The target is a bacterial PB1 domain-containing protein, or possibly one domain of it. The site is a mostly helical surface with adjoining loops, where hydrophobic and charged side chains lie close together.

Target sequence: MSSTRIRIGLSRVCFVRDDWTADFDREAIVAAVDSLRPEYASLGISFELVDEDRTVRVASYSDLLNAVRLSSSKAGLGSPCLGHIIGASAHCDIVEDLKKGIGRLAFAPETIAPDSEFRKVCHNCGCGC

The starting design is a 63-residue minibinder: PSIEERMIERFLEEYVLDMARSPSFRRRDLELMRRWLERIAERYPPLRDLAREVWREVERIQQ

In silico complex, binder last:
Amino acid sequence: MSSTRIRIGLSRVCFVRDDWTADFDREAIVAAVDSLRPEYASLGISFELVDEDRTVRVASYSDLLNAVRLSSSKAGLGSPCLGHIIGASAHCDIVEDLKKGIGRLAFAPETIAPDSEFRKVCHNCGCGC
Amino acid sequence: PSIEERMIERFLEEYVLDMARSPSFRRRDLELMRRWLERIAERYPPLRDLAREVWREVERIQQ
Repeated sequence: MSSTRIRIGLSRVCFVRDDWTADFDREAIVAAVDSLRPEYASLGISFELVDEDRTVRVASYSDLLNAVRLSSSKAGLGSPCLGHIIGASAHCDIVEDLKKGIGRLAFAPETIAPDSEFRKVCHNCGCGC
Repeated sequence: PSIEERMIERFLEEYVLDMARSPSFRRRDLELMRRWLERIAERYPPLRDLAREVWREVERIQQ
């Protein structure tokens, strides 16, 4: 059985509101991904964390989700943003949402609908997948 | 239970209902989720009851 690679693409973020910001801590994201590696490796799933050459303008938490893209070597979904994959955030916590998105992509990729059906969540996402 | 079964169990318990409560969860998502949960119930017998319970809850949320 060949292995599955999940690519995690991180964009730069530009917070555009004077009165709102959120944590988008690369070190915390790296730590979260590293914490998942042992269990996922036992299933033949590896992670590649990549810094993407793009900037996402962020006015709300849903915009922040556009700064994270996931793809799977086994899924034919292209590289949807995290918002496309999870739909909604329970606690507006990027680390929690990343773990949720990774899980969905790993175990339930067939439940992720095409980009056109998730436009309400992926406002600024080029989820051409 | 295997590591795979425990990870899927955690996913079912923690995340599937959150997705079903999402305002962006559409009728097509419901059908895709139903099919996936049926496959889980068939492929992983220890998860059969949980998968069926989760489906009933998804269905209730979406009614």

All structures and binding outcomes here come from computation, not from measurement.

On the binder's first helix, M7 lies against target E39, Y40, L43 and F107, and F11 against target G103, R104 and A108. On its second helix, W36 covers target F107, A108, E110 and T111 and hydrogen-bonds to the backbone of that F107. Each step alters the baseline, the best design so far, and is compared with it.

We begin with I8->F/R10->K in the first helix, where I8 rests on target F107 and R10 forms a salt bridge with target E39. The result is a far poorer predicted binder. F8 still meets target F107, but K10 finds no steady partner. Lysine may be too short to keep the bridge, or the new ring may crowd its neighbours; the two effects cannot be separated.

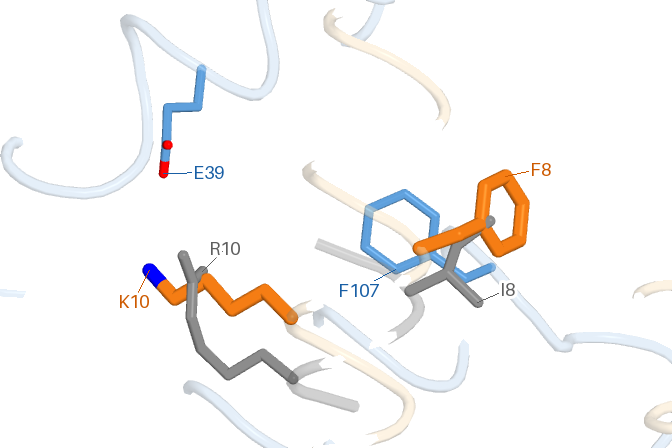
I8->F/R10->K near target E39 and F107, with old side chains gray, new ones orange and target residues blue. Dashes in these pictures mark polar contacts in a single prediction; the text counts only contacts that most of the models share.

L32->H replaces a second-helix leucine that leans on target T111. This is predicted to destabilize the complex greatly. H32 touches target E110 and T111 and hydrogen-bonds to the backbone of the former, but binder F11 loses target A108. A rigid, polar ring may fit this spot badly enough to outweigh a hydrogen bond.

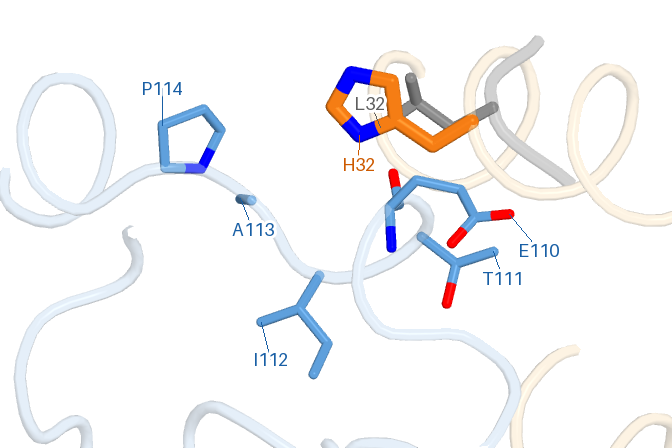
L32->H beside target residues E110 to P114.

Y15->R/D18->N/M19->F/L32->M spans both helices. Y15 lies against target K100, D18 pairs with that lysine's charge, M19 meets target R104, and L32 meets target T111. By the model, the variant is much less likely to bind. It cannot be placed reliably on the target, so there are no new contacts to read. Adding positive charge and removing negative charge beside a lysine is one plausible cost.

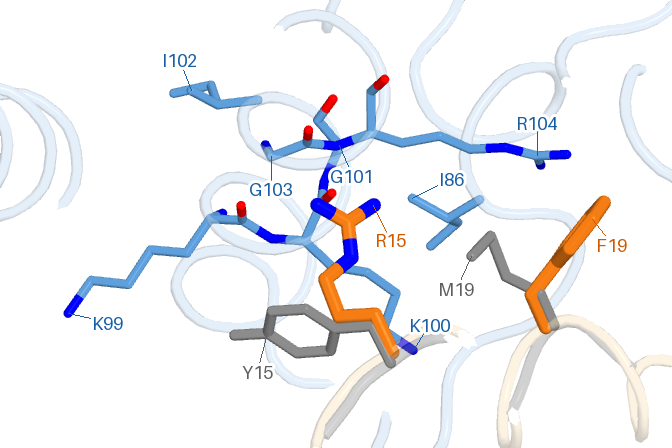
Y15->R and M19->F laid onto the baseline pose, near target I86, K100 and R104.

I3->N changes a first-helix residue that only grazes target E39, S42 and L43. It is predicted to be tolerated, without clear gain, and I3 stays. N3 hydrogen-bonds to target S42, but at the rim of an interface such a bond probably just replaces one to water.

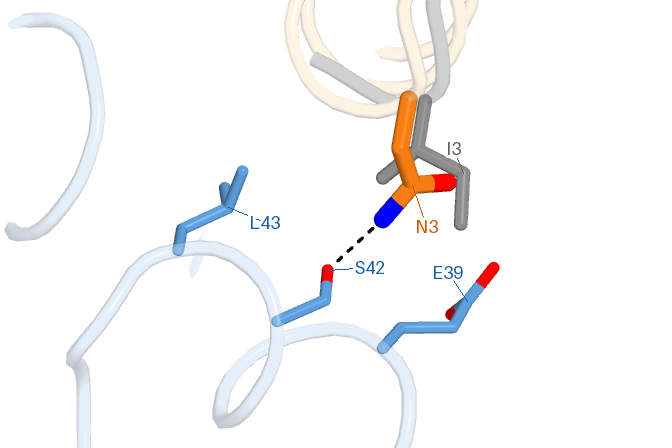
I3->N with target E39, S42 and L43.

L32->F puts an aromatic hydrocarbon where leucine contacts target T111. The change is predicted to be severely damaging. F32 lies on target A113 instead and the binder shifts, with F11 leaving target A108 and M19 leaving target R104. The ring seems to find room only at the expense of the first helix.

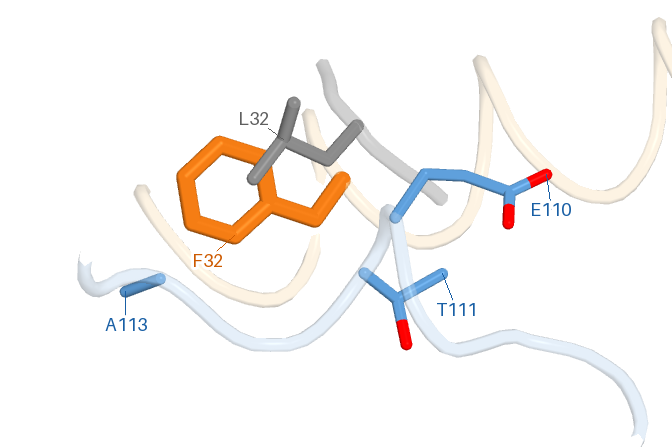
L32->F with target E110, T111 and A113.

D29->F/W36->K alters the second helix. D29 brushes target T111, A113 and F118, while W36 makes its broad contact and backbone hydrogen bond around target F107. This design is a much poorer predicted binder, with no dependable placement. Losing the tryptophan is the likelier cause, since lysine cannot reproduce its flat surface, though F29 may contribute.

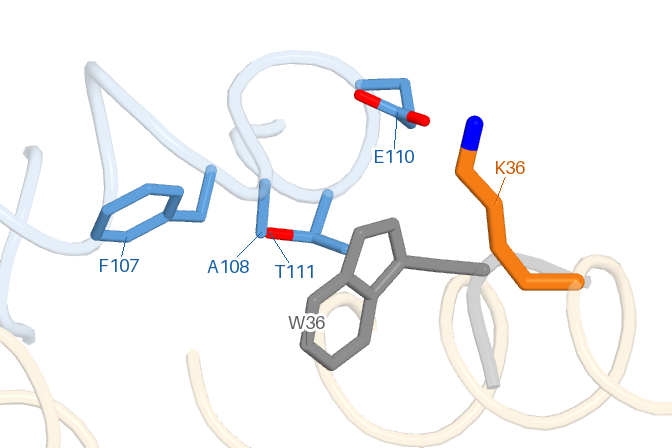
W36->K laid onto the baseline pose, with target F107, A108, E110 and T111.

M7->L/Y15->P changes the methionine nestled among target E39, Y40, L43 and F107, and the tyrosine on target K100. The pair is predicted to destabilize the complex strongly. L7 no longer reaches target L43, while P15 still touches target K100. Proline lacks the backbone NH that a helix uses, so it may strain the first helix, and branched leucine may also fit less well than methionine.

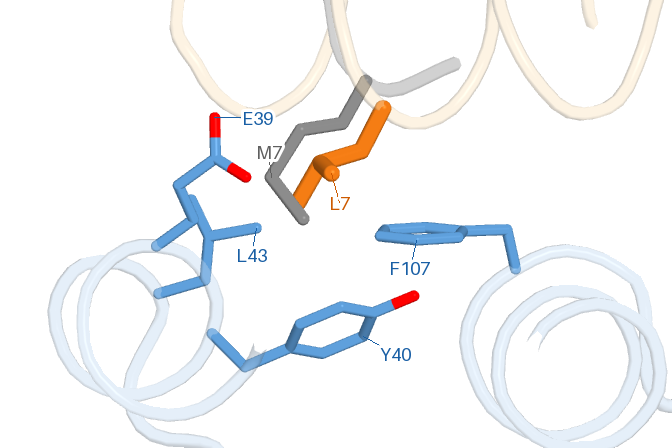
M7->L among target E39, Y40, L43 and F107.

E4->T shortens a first-helix side chain resting on target L43. By the model, binding is about as likely as before, and the baseline is kept. T4 hardly reaches target L43, which suggests that the glutamate's contact is worth little overall.

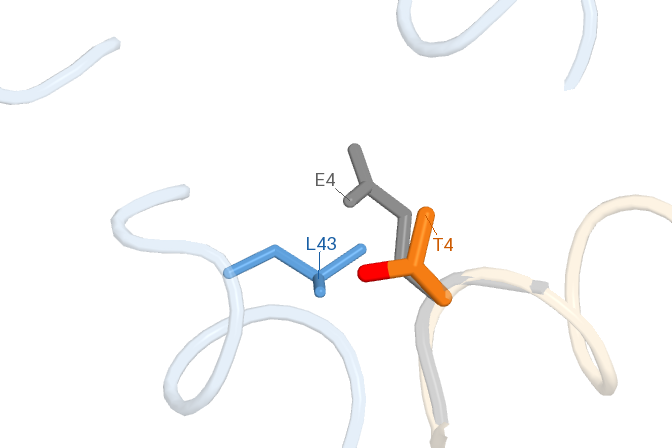
E4->T beside target L43.

L32->Y swaps the leucine on target T111 for tyrosine. This gives a poorer predicted binder. Y32 only skims target E110, T111 and P114, and binder F11 again loses target A108. Although the penalty is smaller than for histidine or phenylalanine, the three together suggest that rings suit this position badly.

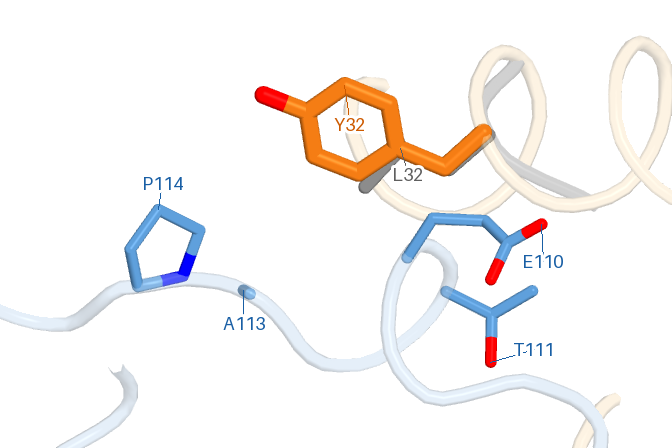
L32->Y with target E110, T111, A113 and P114.

In I3->M/E4->Y/M7->L/S22->G, the first three positions cluster around target L43, while S22, in a binder loop, lightly touches target G87 and A88. The combination is predicted to be highly damaging. M3 settles on target E39 and L43, Y4 reaches target L43 and F107, and L7 loses target Y40. The added packing does not explain the result. Leucine at position 7 is again a suspect, as is a loop loosened by glycine, but neither is tested alone.

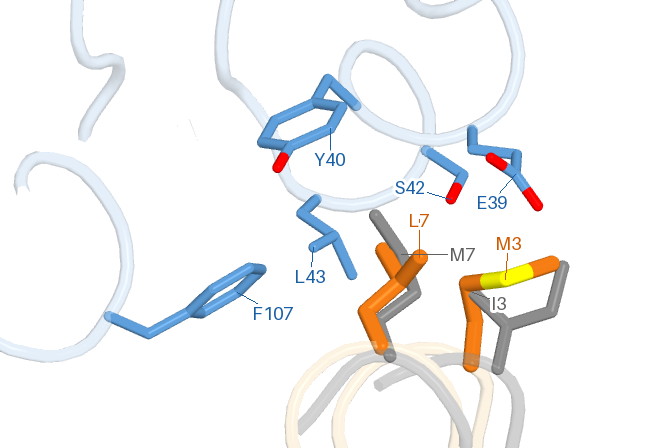
M7->L and I3->M with target E39, Y40, S42, L43 and F107.

E4->R reverses the charge of the residue lying on target L43. It is predicted to stabilize the complex, and becomes part of the baseline. R4 rests on the same leucine and makes no new salt bridge, so its contacts offer little explanation. Its long aliphatic stem, or a positive charge in the general vicinity of target E39, may help.

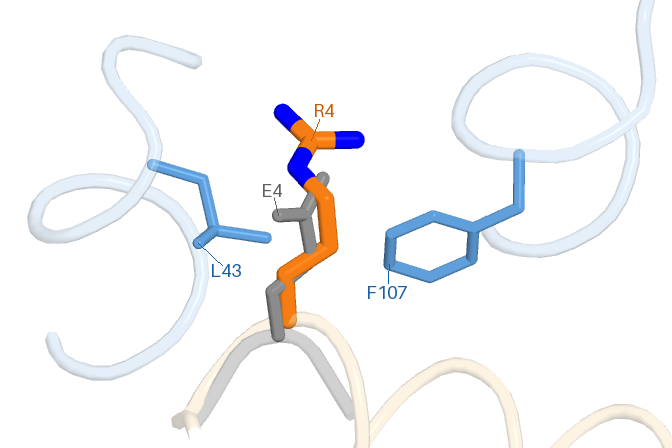
E4->R with target L43 and F107.

M19->I/Q63->A changes a first-helix methionine, now touching target K100 and R104, and the binder's terminal residue, which has no steady target contact. The variant is a better predicted binder, and both changes carry forward. I19 keeps the same partners, A63 stays free, and binder S22 gains a hydrogen bond to the backbone of target A88. The less flexible isoleucine may pack at lower cost, though its share is not isolated.

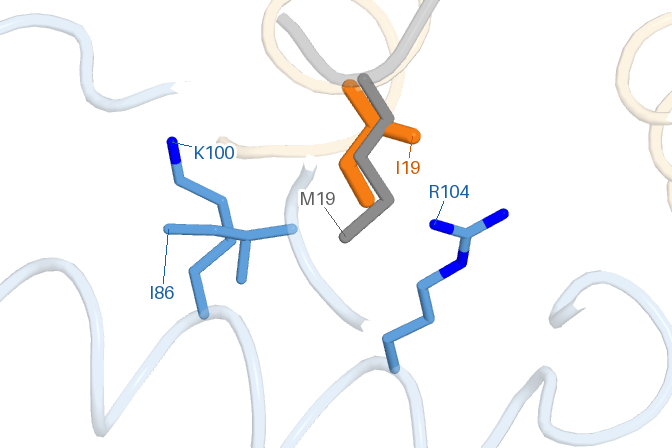
M19->I with target I86, K100 and R104.

Next comes Y15->H/D18->L/R28->N/L32->R. Y15 lies on target K100, and D18 bridges to that lysine while sitting near the like charge of target E96. In the second helix, R28 now has no steady partner and L32 touches target T111. Together the changes are predicted to be advantageous, and all four enter the baseline.

H15 hydrogen-bonds to the backbone of target I86 and fits against target I86, K100 and R104. L18 covers target A88, S89 and A90. N28 hydrogen-bonds to target E117, and R32 runs along target T111 and A113 to form a salt bridge with the same glutamate. Binder R10 loses its bridge to target E39. Engaging the target loop and E117 plausibly outweighs the lost bridges, but no single change can take the credit.

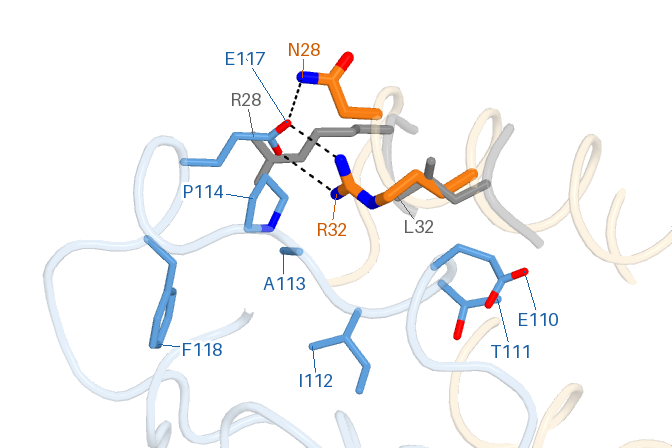
L32->R and R28->N near target T111, A113 and E117.

S24->W/R39->N replaces a loop serine that grazes target C122 and a second-helix arginine paired with target E110. The design is an equally good predicted binder, or nearly so, and is not adopted. W24 lies against target H123, while N39 loses hold of the target. The gain and loss may cancel, or both may be small.

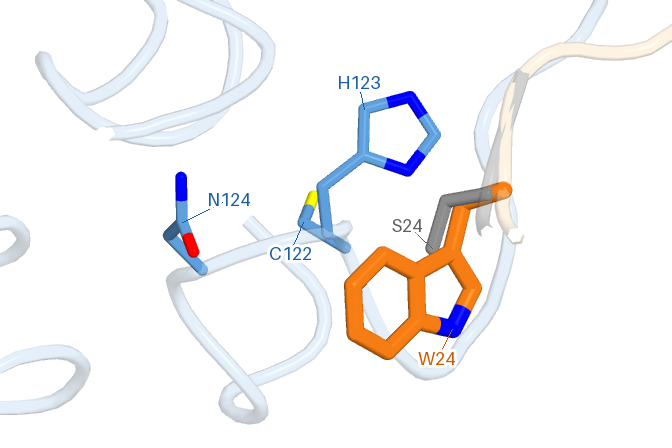
S24->W with target C122, H123 and N124.

R6->H/L18->M/S22->N/R32->L involves the salt bridges from R6 to target E39 and from R32 to target E117, along with L18 on the target loop and the hydrogen bond from S22 to target G87. The model makes this variant far less likely to bind. M18 and N22 preserve their loop contacts, but both bridges disappear, as does the bond from binder H15 to target I86. These polar losses are the probable cost.

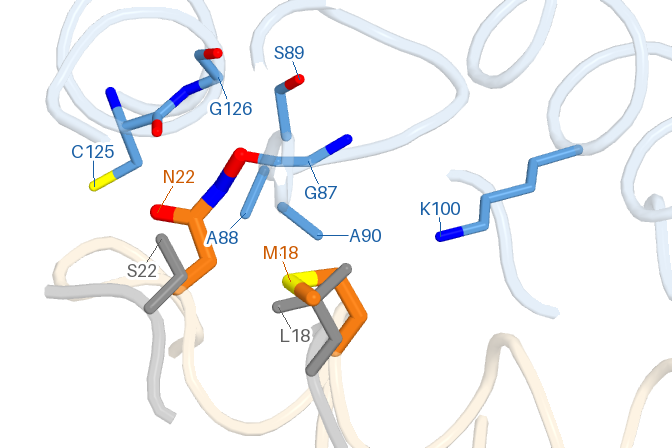
L18->M and S22->N along target G87, A88, S89 and A90.

L18->F/R39->G changes the leucine covering target A88 to A90 and the arginine bridging to target E110. A large destabilization of the complex is predicted. F18 contacts target S89 and K100 instead, G39 has no partner, and binder H15 comes away from target I86. Since an earlier variant loses the same bridge without clear harm, the bulky ring or glycine's weakening of the helix may matter more.

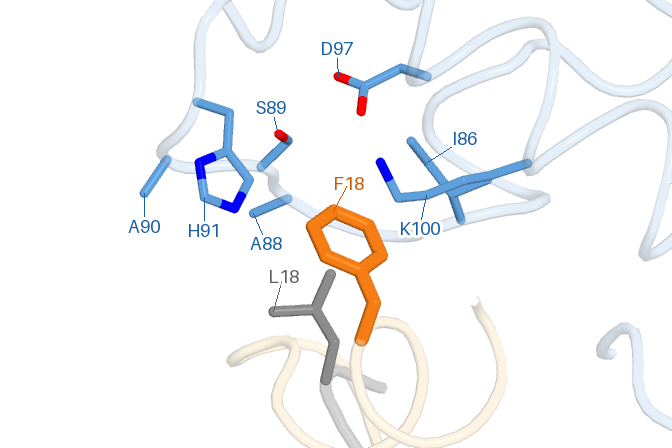
L18->F near target I86, A88, S89, A90 and K100.

L18->I/D29->T replaces the same loop-covering leucine and an aspartate that just brushes target A113. This pair is predicted to be very damaging. I18 retains only target A88, T29 skims target R104 and T111, and binder H15 loses its backbone hydrogen bond. Isoleucine branches closer to the main chain and may not span the loop as leucine does. Both new residues are also beta-branched, which can be awkward in a helix.

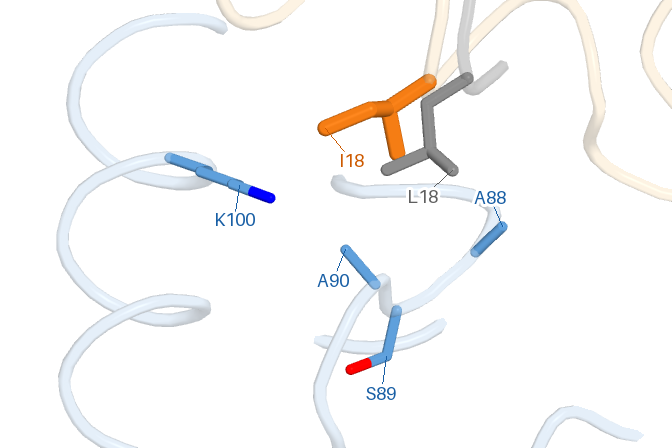
L18->I with target A88, S89, A90 and K100.

H15->Y/S24->T restores tyrosine where histidine meets target I86, K100 and R104, and alters the serine near target C122. The outcome is a poorer predicted binder. Y15 keeps histidine's partners and hydrogen bond, and T24 grazes target G87, so the direct contacts explain little. Binder L18 loses target S89 and binder R4 loses target F107 while other first-helix contacts return, hinting that the larger ring reseats the helix.

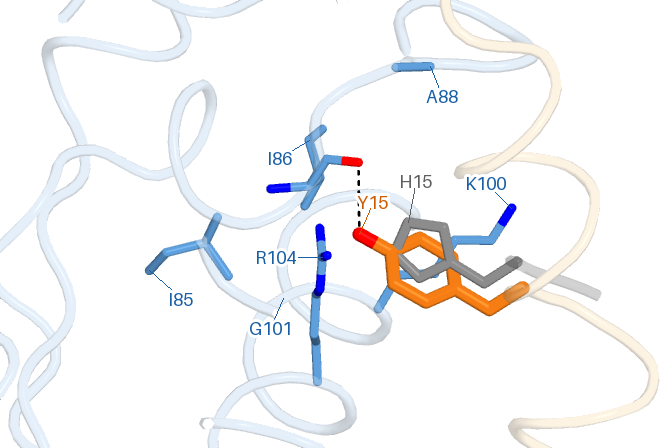
H15->Y near target I86, K100 and R104.

The best design overall carries E4->R/Y15->H/D18->L/M19->I/R28->N/L32->R/Q63->A. It is a far better predicted binder than the start, and its interface is modelled with confidence.

Final sequence: PSIRERMIERFLEEHVLLIARSPSFRRNDLERMRRWLERIAERYPPLRDLAREVWREVERIQA

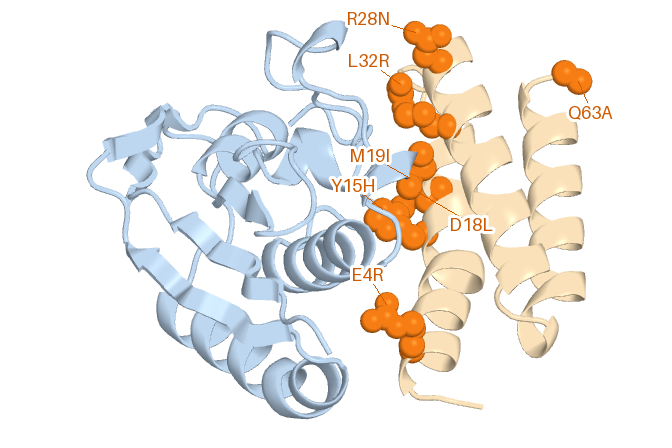
The final complex, with the target pale blue, the binder pale orange and side chains that differ from the start as orange spheres.

The predictions favor a hydrophobic centre with polar partners around it. Binder M7, I8, F11 and W36 cover the region around target F107 and A108, with W36 also bonding to the backbone. Flexible methionine at 7 and tryptophan at 36 look worth keeping, although neither is changed alone. At binder position 4, beside target L43, arginine is favored over glutamate, the only gain traced to a single change.

Toward the target loop from I86 to A90, the favored combination is a compact hydrogen-bonding ring at binder position 15, leucine at 18 and a small hydrogen-bond donor at 22, with isoleucine at 19 against target R104. The target's acidic residues are best met by arginines and an amide: binder R6 for target E39, binder N28 and R32 for target E117, and the apparently more dispensable binder R39 for target E110.

The clearest thing to avoid is an aromatic ring at binder position 32. Combined changes also argue against proline or glycine in the contact helices, phenylalanine or isoleucine at 18, and giving up the salt bridges to target E39 and E117 together.